# Nanobody variants against a Bradyrhizobium cold shock domain protein

The target was a cold shock domain-containing protein from Bradyrhizobium. The site lay across its β-strands, where exposed aromatic side chains were bordered by charged loops.

Target sequence: MPKGMVKLFKEDKGFGFIKPDTGGEDIFFHVTSLLPGVTPRPGDRVTFELGVDRRTGRSRADKVMMG

Starting nanobody (VHH) sequence: EVQLVESGGGLVQPGGSLRLSCAASGFTDFDDYIYWVRQAPGKGLEWVATINDDGDSAYYVDSVKGRFTISRDNAKKSLYLQMNSLRAEDTAVYYCARLLLYYDSSGYLSGYDLYRGQGTLVTVSS

Backbone model:
């Protein structure tokens, strides 16, 4: 399971980015990709599924969970 | 050219209901993350609800949870906001909006914006 650290979460805009442990580009997530009860803050470690944002062709984080 | 057109606003008494619609056009594929945002008189924009690309997951700000329901019909390229148990503080212009992200040459986020339609006015008053 891919892991990373929350780089930012724009709570008032419903999106954020994860700095992946493997390096490379930051990974976008939408607030709807958070598993229930997840409230990410910058610096939190997260585990996620890697997907693709079909709007941009870039990586997307799905099923984001703490830890 | 992408366009978003909101409708369904009006005057309603506290406790009442309205259903807002958003017609989207100009998309090749309707894959966008779409938001309902609102702006009360003299205030900034506040997002209230958002829904993922498939329409199977939604997220709401606390002030509208249990009262508002967002949905989408991707075949019709439409979004909806069912608003129940309306309160005076829900008075605002409501916009359908899409999230735009801008990246620098290294692939890091350099900015973002919300592209929104013209809005539909909801007034909740006795």
């Amino acid at each position: 399971m891919p892991k990373g650290m929350v780089k930012l979460f724009k709570e008032d805009k419903g999106f954020g980015f994860i700095k992946p442990d493997t390096g490379g580009e930051d990974i976008f997530f939408h607030v709807t990709s958070l598993l229930p009860g997840v409230t990410p803050r910058p610096g939190d470690r997260v585990t996620f599924e890697l997907g693709v944002d079909r709007r941009t062709g870039r990586s997307r984080a799905d099923k984001v969970m703490m830890g | 050219e992408v366009q978003l057109v909101e409708s369904g606003g009006g005057l309603v008494q506290p406790g009442g209901s309205l259903r807002l619609s958003c017609a989207a056009s100009g998309f090749t594929d309707f894959d966008d993350y779409i938001y309902w945002v609102r702006q009360a008189p003299g205030k900034g924009l506040e997002w209230v609800a958002t829904i993922n690309d498939d329409g199977d997951s939604a997220y709401y700000v606390d002030s509208v949870k249990g009262r508002f329901t967002i949905s989408r019909d991707n075949a019709k390229k439409s979004l909806y906001l069912q608003m129940n148990s309306l309160r005076a503080e829900d008075t605002a212009v409501y916009y359908c909006a899409r999230l735009l992200l801008y990246y620098d040459s290294s692939g890091y986020l350099s900015g973002y914006d919300l592209y929104r339609g013209q809005g539909t006015l909801v007034t909740v008053s006795s």

All structures and effects described here came from comparing computed models of the interface, and none was measured. Numbering is sequential along each chain and follows no antibody scheme. Each mutant was made from, and compared with, the best nanobody so far, called the incumbent.

Mutant 1. Asp53 to Tyr, in CDR2, outperformed the starting design in silico and became the incumbent. The aspartate had formed salt bridges with target Arg54 and Arg60, whereas the tyrosine lay against Arg54. Nanobody Trp47 also gained contact with target Phe15, so the benefit may have come partly from a wider adjustment of the interface.

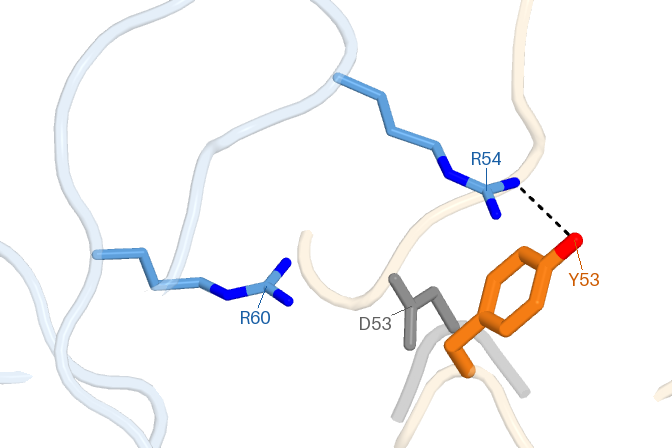
Asp53 to Tyr beside target Arg54 and Arg60, with the old side chain gray, the new one orange and target residues blue. In every panel, a dashed line is a polar contact in that particular model; the description keeps to bonds found in a majority of the models.

Mutant 2. Tyr59 to Arg, in CDR2, was expected to reduce affinity. The tyrosine had touched target Val31 and hydrogen-bonded to the Glu11 backbone. Arginine kept the Val31 contact and reached target Thr32 and the Leu34 backbone, but these additions apparently did not make up for the ring.

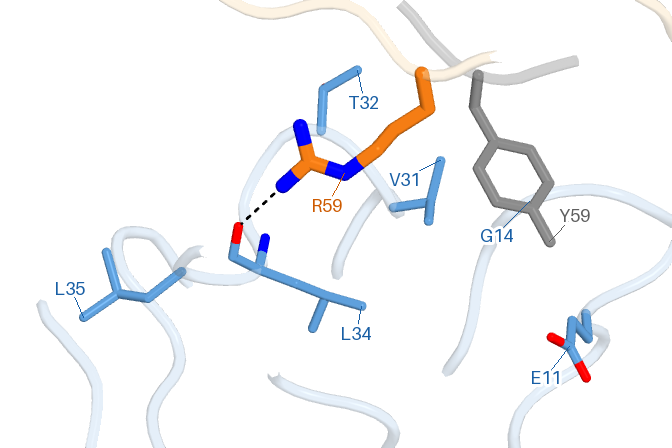
Tyr59 to Arg, with target Glu11, Val31, Thr32 and Leu34.

Mutant 3. Leu99 to Ile, in CDR3, underperformed severely in silico. The leucine had rested on target Phe15 and Phe28, with its backbone hydrogen-bonded to Arg55. The mutant could not be placed reliably on the target. Since the two side chains are isomers, the result suggested that shape mattered here as well as hydrophobicity.

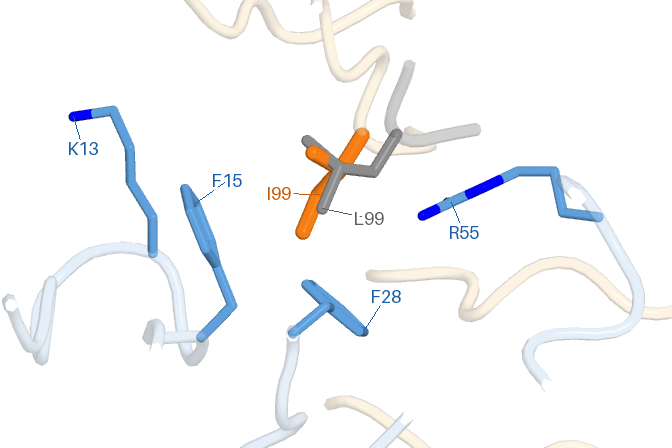
Leu99 to Ile, with target Phe15, Phe28 and Arg55.

Mutant 4. Tyr59 to His left predicted affinity about unchanged, and the incumbent stayed. Histidine held on to target Val31 but lost the hydrogen bond to the Glu11 backbone. That bond therefore seemed dispensable when a flat ring still occupied the position.

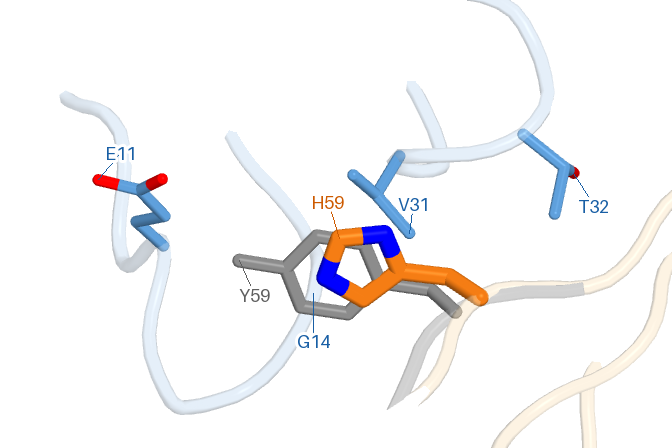
Tyr59 to His, with target Glu11, Gly14, Val31 and Thr32.

Mutant 5. Tyr59 to Ile was expected to reduce affinity sharply. Isoleucine touched target Val31 and Thr32 without bonding to Glu11, and nanobody Trp47 moved from target Phe15 to Asp12. A branched aliphatic group appeared to be a poor substitute for the ring.

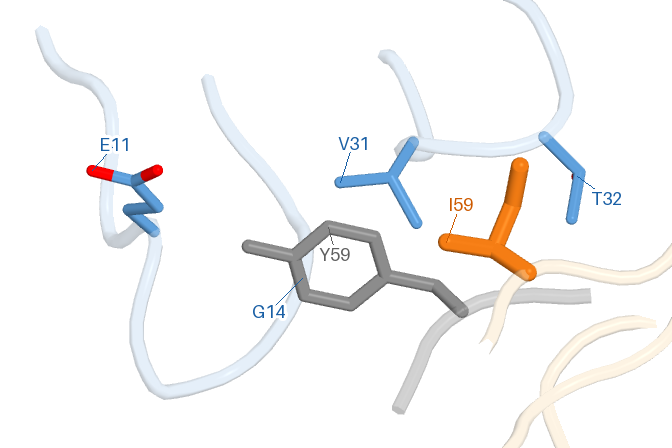
Tyr59 to Ile, near target Glu11, Gly14, Val31 and Thr32.

Mutant 6. Tyr103 to Asn, in CDR3, underperformed the incumbent in silico. The tyrosine had lain against target Phe17 and Arg58, while the shorter asparagine only grazed Arg58. An aromatic ring can pair with both a phenyl and a guanidinium group, which probably explained its advantage.

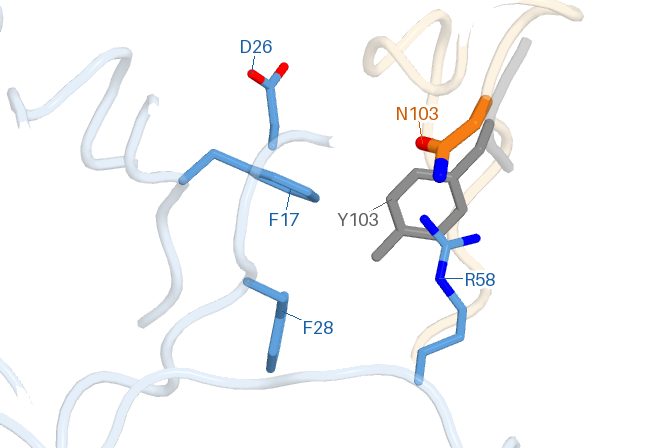
Tyr103 to Asn, with target Phe17, Asp26, Phe28 and Arg58.

Mutant 7. Leu100 to Thr, in CDR3, was expected to reduce affinity. Both side chains made only marginal contact with target Arg55, so the contacts did not explain the loss.

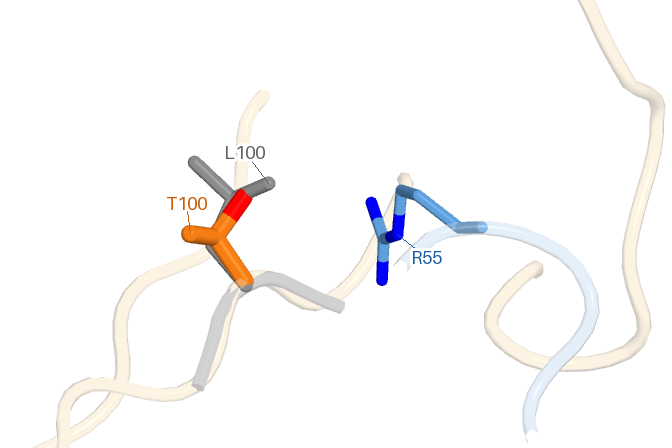
Leu100 to Thr, beside target Arg55.

Mutant 8. Asp29 to Asn in CDR1, together with Leu99 to Asp, underperformed by a wide margin in silico. No dependable binding arrangement emerged. In the incumbent, Asp29 had touched target Arg54, and Leu99 had covered target Phe15 and Phe28. A carboxylate against those rings was a plausible cost, though neither edit was tested alone.

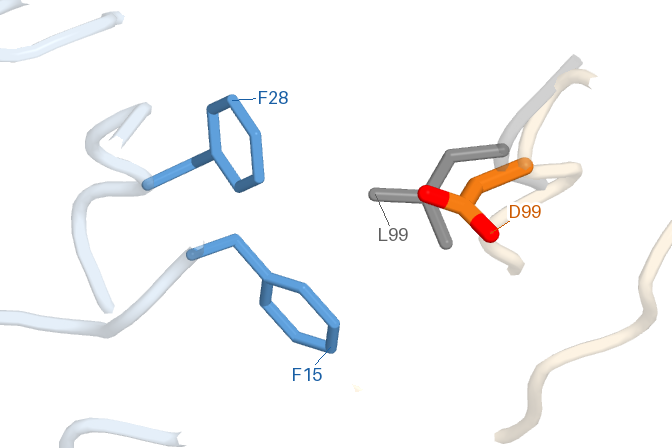
Leu99 to Asp, laid onto the incumbent's pose, with target Phe15 and Phe28.

Mutant 9. Tyr35 to Lys, in CDR1, was expected to reduce affinity greatly. The tyrosine had hydrogen-bonded to the backbone of target Lys13, and the mutant's position on the target was uncertain. Losing the ring, or adding a positive charge near a target lysine, could have been responsible.

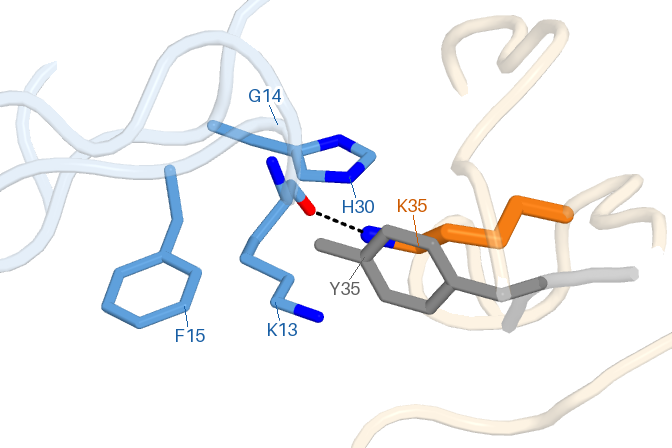
Tyr35 to Lys, with target Lys13, Gly14, Phe15 and His30.

Mutant 10. With Tyr59 to Val, the nanobody underperformed in silico. Like isoleucine, valine met target Val31 and Thr32 and gave up the bond to Glu11, while nanobody Trp47 left target Phe15. This again pointed to a preference for a ring, although it was unclear why valine cost less than isoleucine.

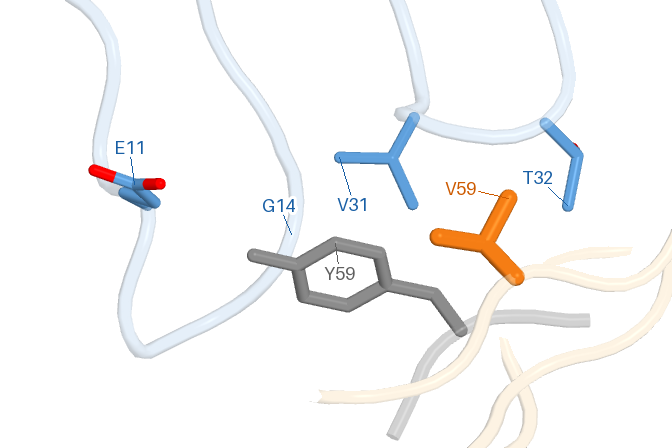
Tyr59 to Val, with target Glu11, Gly14, Val31 and Thr32.

Mutant 11. Asp31 to Tyr and Tyr35 to Gly, both in CDR1, together underperformed heavily in silico. The edits removed the side chains that had formed, respectively, a salt bridge with target Arg55 and a hydrogen bond to the target Lys13 backbone. No reliable complex was obtained, and this mutant could not separate the two effects.

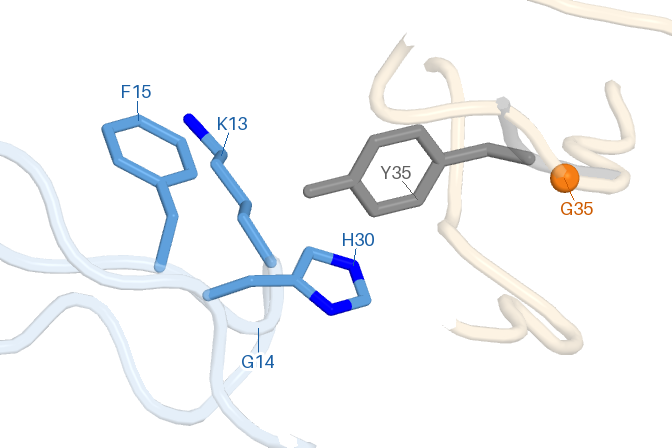
Tyr35 to Gly, laid onto the incumbent's pose, with target Lys13, Gly14, Phe15 and His30.

Mutant 12. Asp32 to Gln in CDR1, combined with Tyr53 to Gln, was expected to reduce affinity substantially. Position 32 exchanged a salt bridge with target Arg60 for contact with Arg55. Gln53 hydrogen-bonded to target Asp53, Arg60 and the Arg54 backbone. These neutral bonds apparently did not offset the combined loss of a charge and a ring.

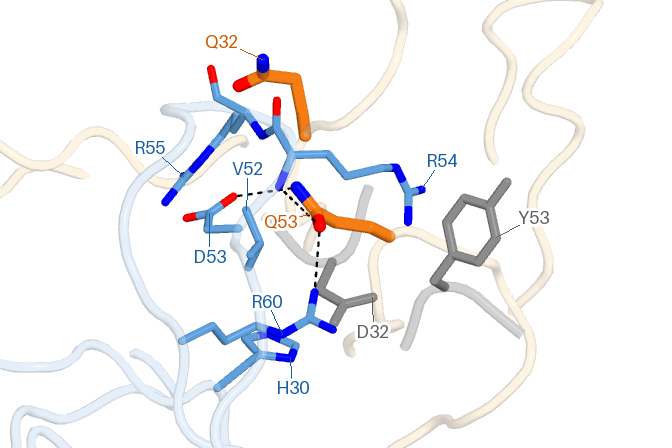
Asp32 to Gln and Tyr53 to Gln, with target Asp53, Arg54, Arg55 and Arg60.

Mutant 13. Tyr53 to Asp, paired with Asp113 to Ser in CDR3, underperformed badly in silico. Position 53 regained its salt bridges with target Arg54 and Arg60, while nanobody Trp47 lost target Phe15. Undoing the first edit probably contributed. Position 113 had no stable target contact in either form, but an indirect effect remained possible.

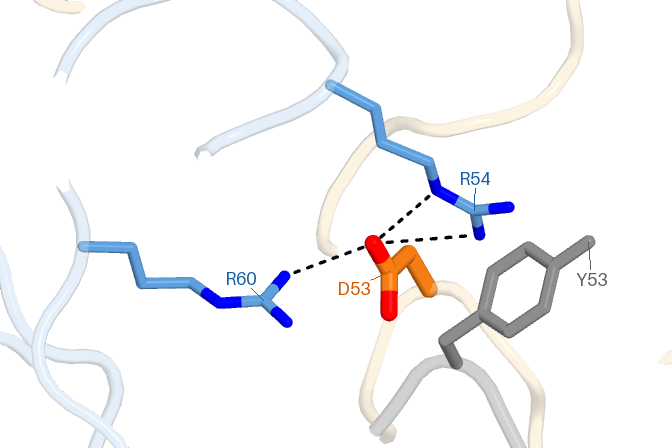
Tyr53 to Asp, beside target Arg54 and Arg60.

Mutant 14. Asp31 to Tyr, this time alone, was expected to reduce affinity strongly. A salt bridge with target Arg55 gave way to contact with Arg54. The same substitution had helped at nanobody position 53, so the value of an acid near this basic loop seemed to depend on its exact placement.

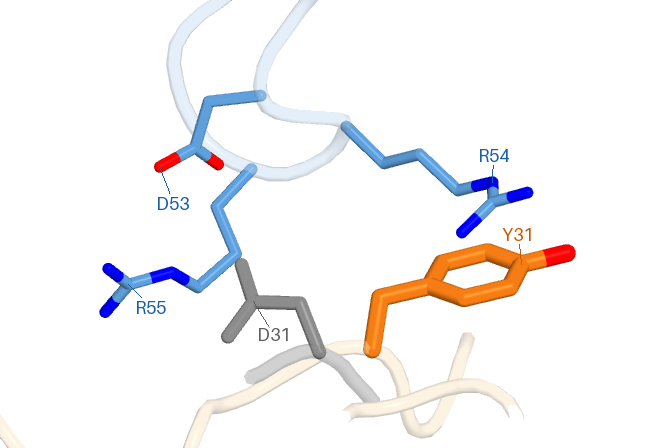
Asp31 to Tyr, with target Asp53, Arg54 and Arg55.

Mutant 15. Leu109 to Tyr, in CDR3, was expected to enhance affinity and was carried forward. The leucine side chain had touched only target Phe17. Tyrosine kept that contact and the backbone hydrogen bond to target Asp26, and also packed against Leu8, Lys10, Phe15 and Asp26. The larger side chain probably helped by covering more of the exposed strand surface.

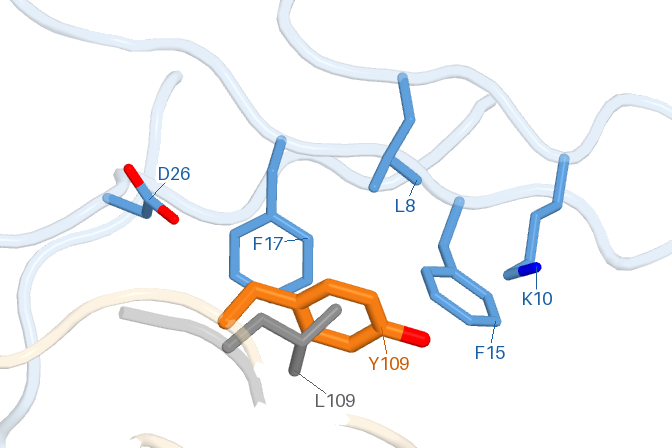
Leu109 to Tyr, with target Leu8, Lys10, Phe15, Phe17 and Asp26.

Mutant 16. Leu101 to Gly, in CDR3, greatly underperformed the new incumbent in silico. The leucine had spanned target Phe15, Phe17 and Phe28, whereas glycine made no lasting contact. The edit likely left a gap over the aromatic cluster and may also have loosened the loop.

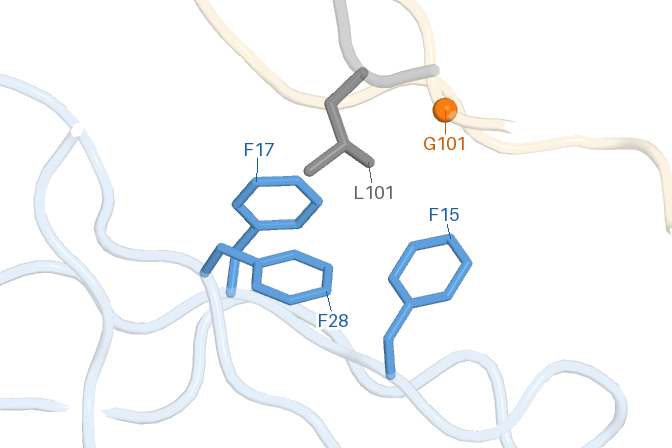
Leu101 to Gly, with target Phe15, Phe17 and Phe28.

Mutant 17. Tyr33 to Gln in CDR1, with Gly107 to Lys in CDR3, outperformed the incumbent in silico, and both edits were kept. Position 33 stayed on target Phe28 but traded His30, Ser33 and Arg60 for contact with Arg55 and a hydrogen bond to target Asp53. Lys107 retained the backbone pairing with target Asp26 and added contact with Glu25, an acidic neighbor suited to its charge. Nanobody Asp32 picked up target His30, while nanobody Tyr53 lost target Arg54. Neither edit could be credited separately.

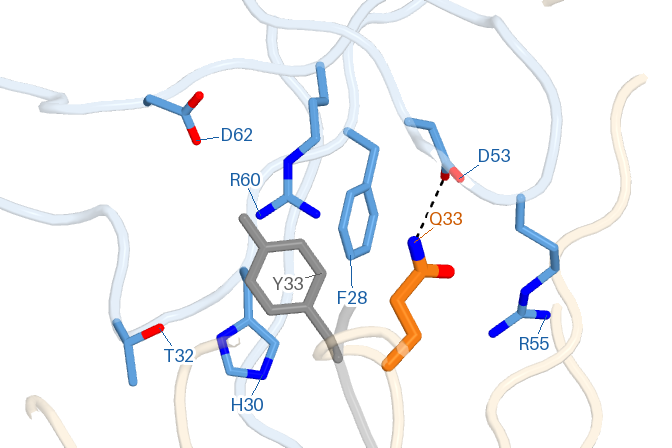
Tyr33 to Gln, with target Phe28, His30, Asp53, Arg55 and Arg60.

Mutant 18. Arg98 to Gln, in CDR3, was expected to reduce affinity. Glutamine still touched target Arg55 and removed the close approach of two positive charges. However, nanobody Gln33 lost its own contact with that residue, suggesting that Arg98 had helped organize its neighbors.

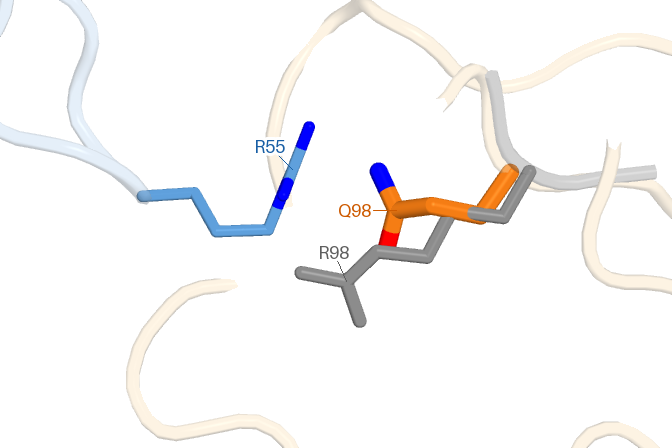
Arg98 to Gln, beside target Arg55.

Mutant 19. Tyr59 to Trp performed about level with the incumbent in silico and was not adopted. Tryptophan remained on target Val31, exchanging the Gly14 contact and Glu11 hydrogen bond for contact with Asp12. As with histidine, a different ring appeared sufficient.

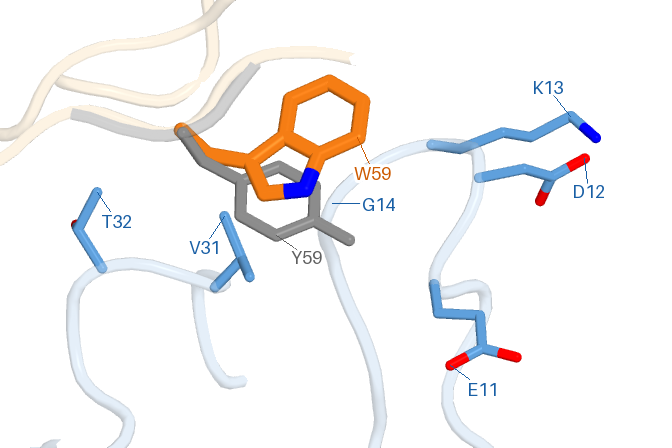
Tyr59 to Trp, with target Glu11, Asp12, Gly14 and Val31.

The best design overall was mutant 17, which carried Tyr33 to Gln, Asp53 to Tyr, Gly107 to Lys and Leu109 to Tyr. It far outperformed the starting nanobody in silico, and its interface was predicted with confidence.

Final sequence: EVQLVESGGGLVQPGGSLRLSCAASGFTDFDDQIYWVRQAPGKGLEWVATINYDGDSAYYVDSVKGRFTISRDNAKKSLYLQMNSLRAEDTAVYYCARLLLYYDSSKYYSGYDLYRGQGTLVTVSS

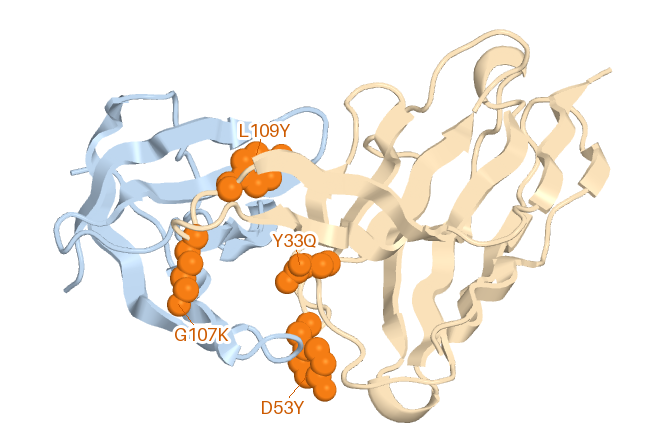
The final complex, with the target pale blue, the nanobody pale orange and side chains that differ from the start as orange spheres.

The predictions favored a binder that covered target Phe15, Phe17 and Phe28 with hydrophobic CDR3 side chains: leucines at 99 and 101, and tyrosines at 103 and 109. Near the target's arginines they favored Asp31, Arg98 and tyrosine over aspartate at 53 on the nanobody, although Tyr53 had lost its direct contact in the final model. Nanobody Gln33 and Lys107 were supported only as a pair, and the case for Asp32 also rested on a double edit. Position 59, beside target Val31, called for an aromatic ring, with tyrosine, histidine and tryptophan about equal.

The edits to avoid, by the same predictions, were isoleucine at 99, smaller side chains at 100, 101 or 103, lysine at 35, tyrosine at 31, and aliphatic residues or arginine at 59. Extra hydrogen bonds or the removal of a like-charge contact did not by themselves signal a better design.